Designing a minibinder against Pseudomonas YgiN

The starting design is a 94-residue minibinder that lays its first and third helices across a helical surface of its target, the quinol monooxygenase YgiN from Pseudomonas. All structures and binding outcomes here are computed predictions, not measurements.

Target sequence: MSAKPFVVIAEFTLKPGSLADFLAFGQIDAGGALDKEEGCLAFDILLPENGGDQVMFHEVYRDRAAFDEHKGTSHYLAFKEGSKSLLAEDVKVRFFNPVAAQ

Starting binder sequence: SEVMVRVFVATAEMVAKDAVDFKAEVEELLRTRGGRGAGELRKIGDLFLETKAIAEYIHDNKDRLSGEEIASRFRKAAALSIEAKSRLKAVSRQ

At the center, binder Val7, Phe8, Thr11, Val15, Phe74 and Ala78 cover a nonpolar patch formed by target Ala24, Phe25 and Ile28. Around it, salt bridges join binder Asp18 to target Lys36, binder Arg75 to target Asp21, and binder Lys85 to target Asp35. Each round edits the best design so far, called the parent, and is compared with it.

1. What does A71R do in the third helix? The variant is predicted to bind more weakly, so the parent stays. Binder Ala71 only grazes target Asp21, and although arginine could pair with that acid, the variant cannot be placed reliably. Repulsion from nearby binder Arg75 is one possible reason.

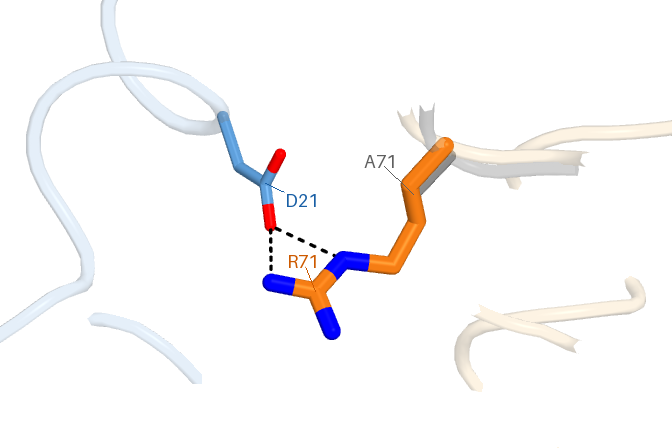
A71R is shown beside target Asp21, with the old side chain gray, the new one orange and the target's residues blue. In every panel, a dashed line is a polar contact in that particular model; only those that persist from model to model count as bonds in the text.

2. How does K89R fare farther along that helix? It is predicted to bind far more tightly and becomes the parent. Binder Lys89 hardly reaches target Asp35, whereas Arg89 forms a salt bridge with it and rests against target Leu34. Arginine's longer reach and broad charged group probably suit this gap.

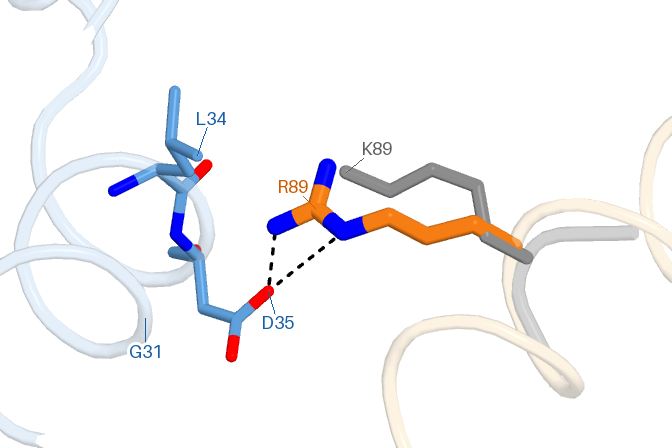
K89R is shown with target Gly31, Leu34 and Asp35.

3. What follows from M4Y and T11M in the first helix? Predicted binding is far weaker, and both edits are dropped. In the parent, binder Met4 contacts target Phe25 and Gly82, and binder Thr11 also meets that phenylalanine. The variant has no dependable modelled position. Either larger side chain could crowd this area.

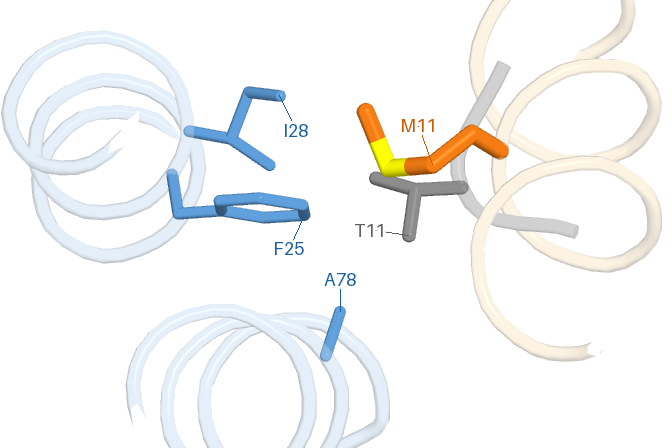
T11M is overlaid on the parent's pose near target Phe25, Ile28 and Ala78.

4. What happens with I82S and K85Q? This pair is predicted to bind far better and is carried forward. Binder Ser82 keeps the contact isoleucine makes with target Gln27, while binder Gln85 trades lysine's salt bridge to target Asp35 for a place against target Gly31. Shorter, neutral polar side chains may let the helices settle together, though neither edit can be credited alone.

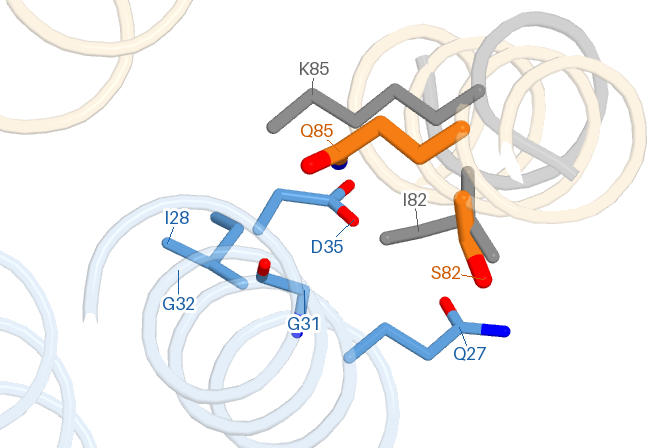
K85Q and I82S appear with target Gln27, Ile28, Gly31, Gly32 and Asp35.

5. How do M4F and A79E compare with the parent? They are predicted to bind far worse and are set aside. Binder Met4 lies against target Phe25, and binder Ala79 skims target Gln27. No trustworthy complex emerges after the edits. As in round 3, a rigid ring may fit poorly at binder position 4, but the new acid could also be responsible.

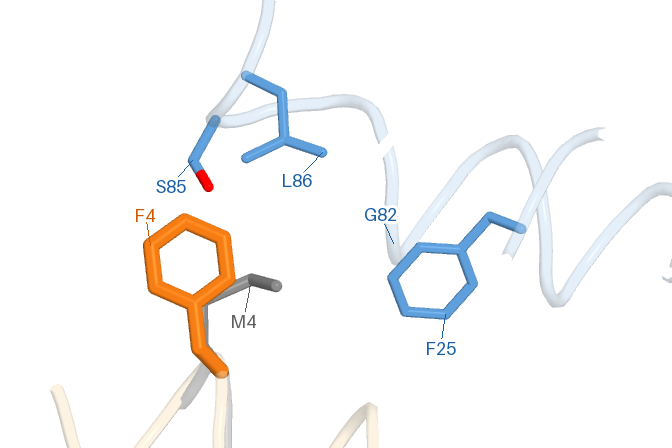
M4F is overlaid on the parent's pose among target Phe25, Gly82, Ser85 and Leu86.

6. What is the effect of V15E with Q85M? The design is predicted to bind far more weakly, and the parent stands. Binder Val15 covers target Ile28 and binder Gln85 meets target Gly31, but where their replacements sit is uncertain. Burying a charge against isoleucine is a plausible cost, as is losing glutamine's polar tip.

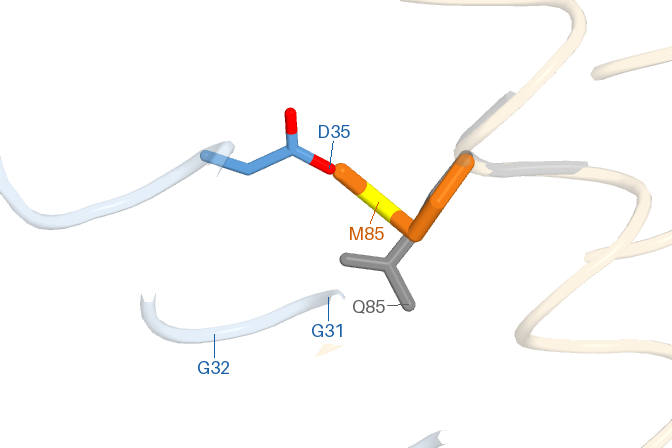
Q85M is laid onto the parent's pose beside target Gly31, Gly32 and Asp35.

7. What does F74L do by itself? Modelled binding is far worse, so phenylalanine stays. Binder Phe74 spans target Ala24, Phe25 and Ile28, and with leucine the binder finds no convincing placement. Being nonpolar is apparently not enough here, and the patch seems to need the ring's broad surface.

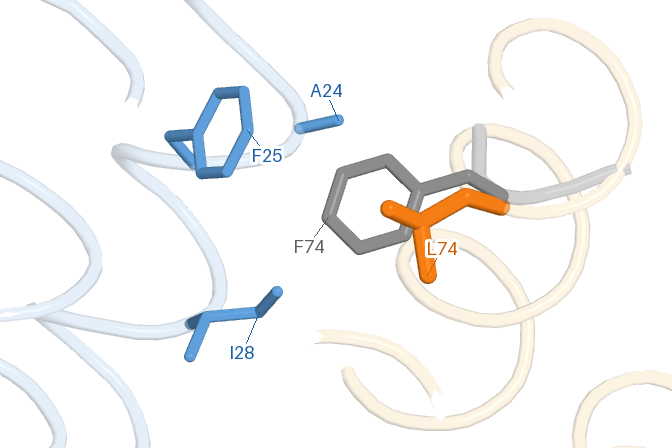
F74L is laid onto the parent's pose against target Ala24, Phe25 and Ile28.

8. How do F8A, A71M and S92R fare together? The variant is predicted to bind more tightly and becomes the parent. Binder Ala8 keeps phenylalanine's contact with target Phe25 but gives up target Asp21, while binder Met71 reaches both, perhaps filling the vacated space. Binder Arg92 forms a salt bridge with target Asp35, where serine has no lasting contact. Elsewhere, binder Ser1 gains a hydrogen bond to target Ser85, binder Met4 adds target Asp21 and Leu86, and binder Thr11 leaves target Phe25. Each edit's share is unknown.

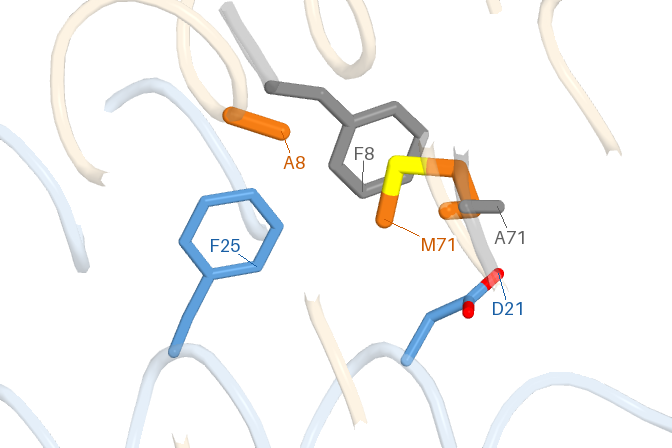
F8A and A71M appear with target Asp21 and Phe25.

9. What comes of V3A, F22G and R75L? Binding is predicted to be far weaker, and none is kept. In the parent, binder Val3 brushes target Glu81, binder Phe22 leans on target Asp35, and binder Arg75 lies over target Ala20 and Ala24 while pairing with target Asp21. The variant's arrangement is unresolved. Losing that salt bridge may matter, and glycine may loosen the first helix.

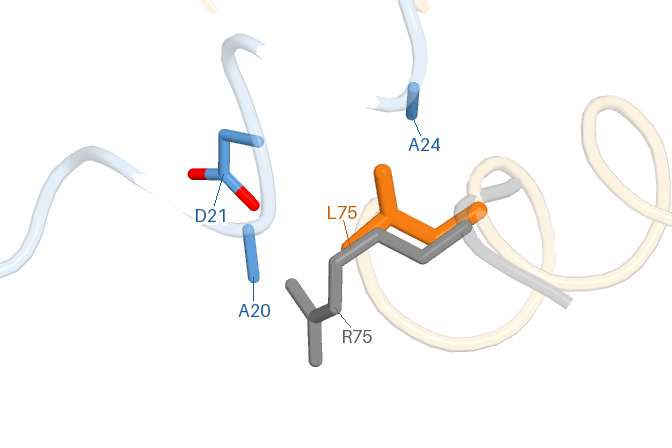
R75L is shown with target Ala20, Asp21 and Ala24.

10. Where do D18M, F74I and A78G leave the design? It is predicted to bind far worse, so the parent remains. The edits remove binder Asp18's salt bridge to target Lys36, binder Phe74's ring, and binder Ala78's methyl group against target Ala24 and Ile28. No reliable new contacts can be read, but round 7 suggests that losing the ring could suffice.

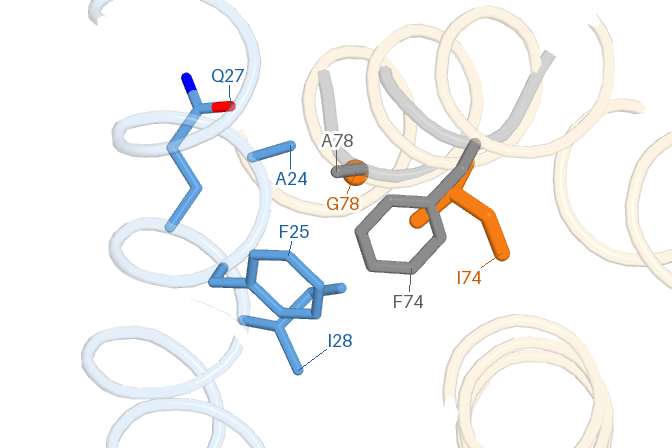
A78G and F74I are overlaid on the parent's pose with target Ala24, Phe25, Gln27 and Ile28.

11. What does Q85R change? Predicted binding is about the same, and glutamine is retained. In this parent, binder Gln85 hydrogen-bonds to target Asp35 and the backbone of target Gly31. Arginine keeps the backbone bond and forms a salt bridge with the aspartate, but binder Arg89 loses its close packing against that acid. The gain and loss may cancel.

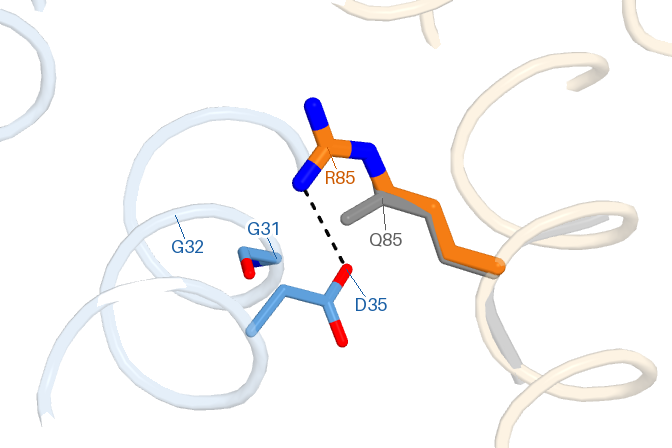
Q85R appears beside target Gly31, Gly32 and Asp35.

12. How does the binder respond to R75M, A78I and A79G? It is predicted to bind far more weakly, and the edits are discarded. Methionine cannot reproduce binder Arg75's salt bridge to target Asp21, isoleucine adds bulk where binder Ala78 meets target Ala24 and Ile28, and glycine may soften the binder's helix near target Gln27. Without a credible modelled complex, each remains a possible cause.

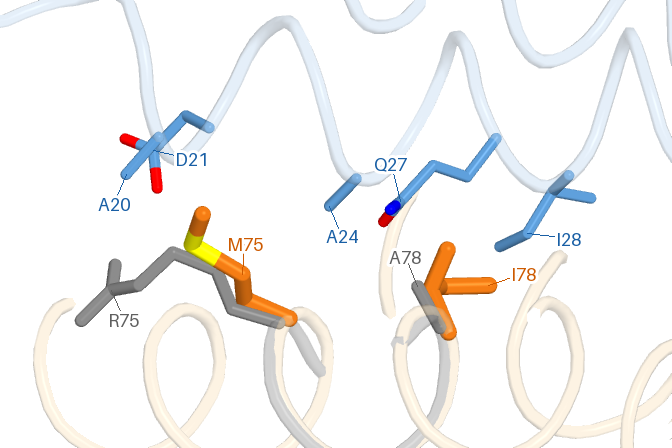
R75M and A78I are laid onto the parent's pose near target Ala20, Asp21, Ala24, Gln27 and Ile28.

13. What results from M14E, F22L and A79S? The variant is predicted to bind about as well as the parent, which stays. Binder Glu14 loses methionine's contacts with target Ser74 and His75, binder Leu22 retains only a trace of phenylalanine's contact with target Asp35, and binder Ser79 grazes target Gln27 as alanine does. Binder Thr11 also leaves target Ala78, and binder Gln85 loses its hydrogen bonds to the target. The contacts do not explain why these losses cost so little.

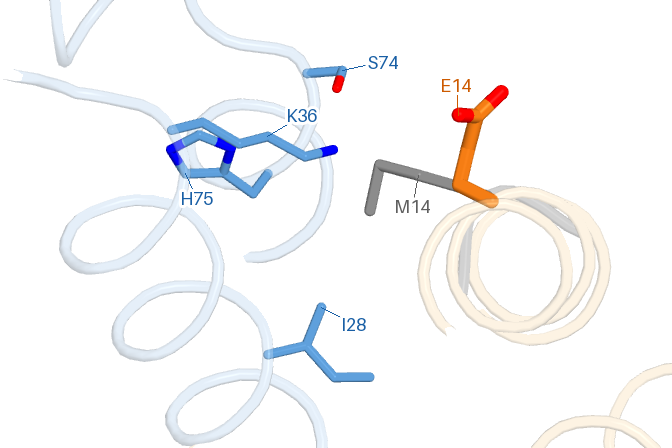
M14E is shown with target Ile28, Lys36, Ser74 and His75.

14. What about M14T, F22H and R75F? This combination is predicted to bind far worse and is not adopted. It alters the binder's contacts with target Ser74, His75 and Asp35, removes the salt bridge to target Asp21, and leaves the docking uncertain. Since binder positions 14 and 22 tolerate other replacements in round 13, losing binder Arg75 is the likeliest cause.

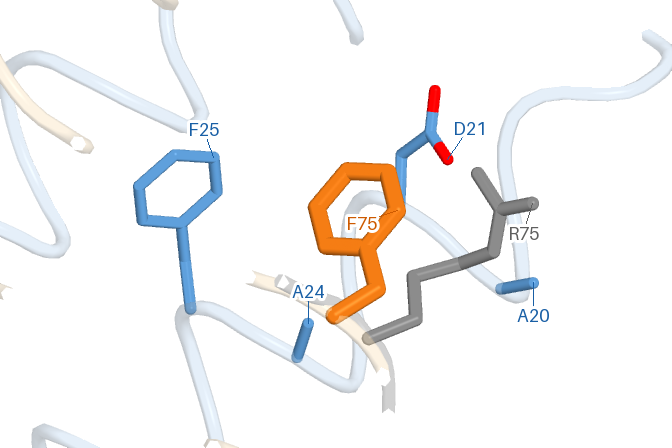
R75F appears with target Ala20, Asp21, Ala24 and Phe25.

15. How do M4K and A78Q turn out? Far weaker binding is predicted, and the parent is kept. Binder Met4 touches target Asp21, Phe25 and Leu86, while binder Ala78 nestles against target Ala24 and Ile28. The variant cannot be positioned with confidence. Both edits bring polar groups into largely nonpolar surroundings, and glutamine may also be too big.

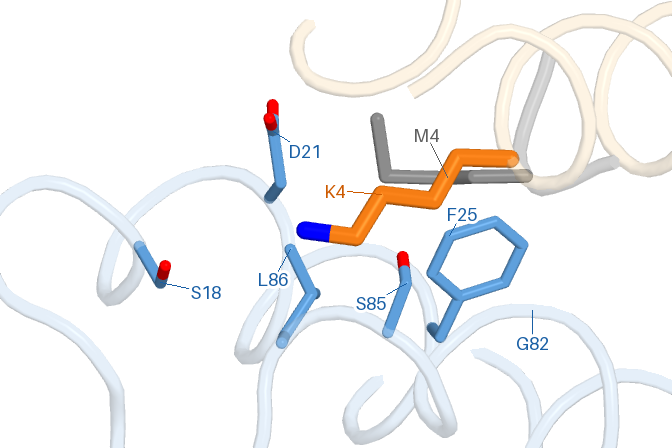
M4K is overlaid on the parent's pose near target Asp21, Phe25, Gly82, Ser85 and Leu86.

16. What does M4L do alone? Predicted binding is essentially unchanged, and methionine stays. Binder Leu4 keeps the contacts with target Phe25 and Leu86 but not target Asp21. Binder Thr11 regains target Phe25, while binder Ser1, Val7 and Ala8 lose target Ser85, Ala78 and Phe25, respectively. A nonpolar side chain without a ring seems adequate here.

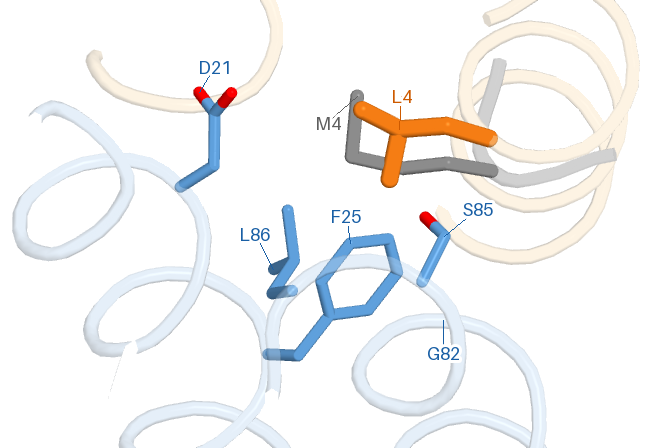
M4L is shown among target Asp21, Phe25, Gly82, Ser85 and Leu86.

The best design is the one from round 8. It carries F8A, A71M, I82S, K85Q, K89R and S92R, has a confidently modelled interface, and is predicted to bind far more tightly than the start.

Final binder sequence: SEVMVRVAVATAEMVAKDAVDFKAEVEELLRTRGGRGAGELRKIGDLFLETKAIAEYIHDNKDRLSGEEIMSRFRKAAALSSEAQSRLRAVRRQ

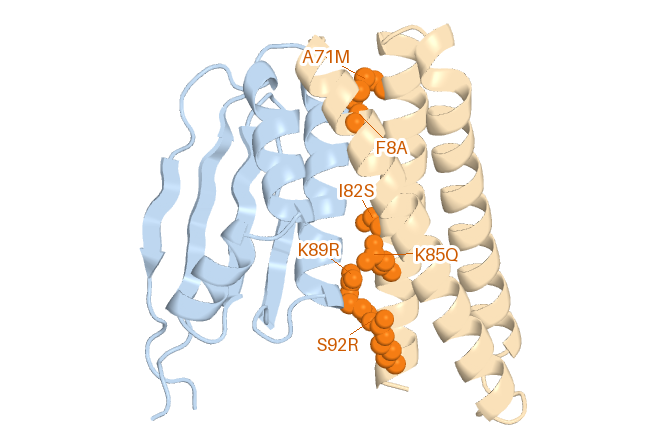
The whole final complex shows the target in pale blue and the binder in pale orange, with side chains that differ from the start as orange spheres.

The predictions favor a binder that closely covers target Ala24, Phe25 and Ile28. The clearest requirement is the ring of binder Phe74. Methionine or leucine serves at binder position 4, and combined edits suggest keeping binder Ala78 small, Thr11 compact and Val15 nonpolar. Binder Ala8 and Met71 are favored as part of a group with Arg92.

Around that core, the predictions favor arginines facing the target's acids: binder Arg89, most clearly, and Arg92 at target Asp35, and binder Arg75 at target Asp21. Polar residues suit binder positions 82 and 85, while positions 14, 22 and 79 allow some variation. The edits to avoid are A71R and F74L and, on the less certain evidence of combined edits, a ring or charge at binder position 4, an acid at 15, a replacement for Arg75 or Ala78, and glycine within the contacting helices.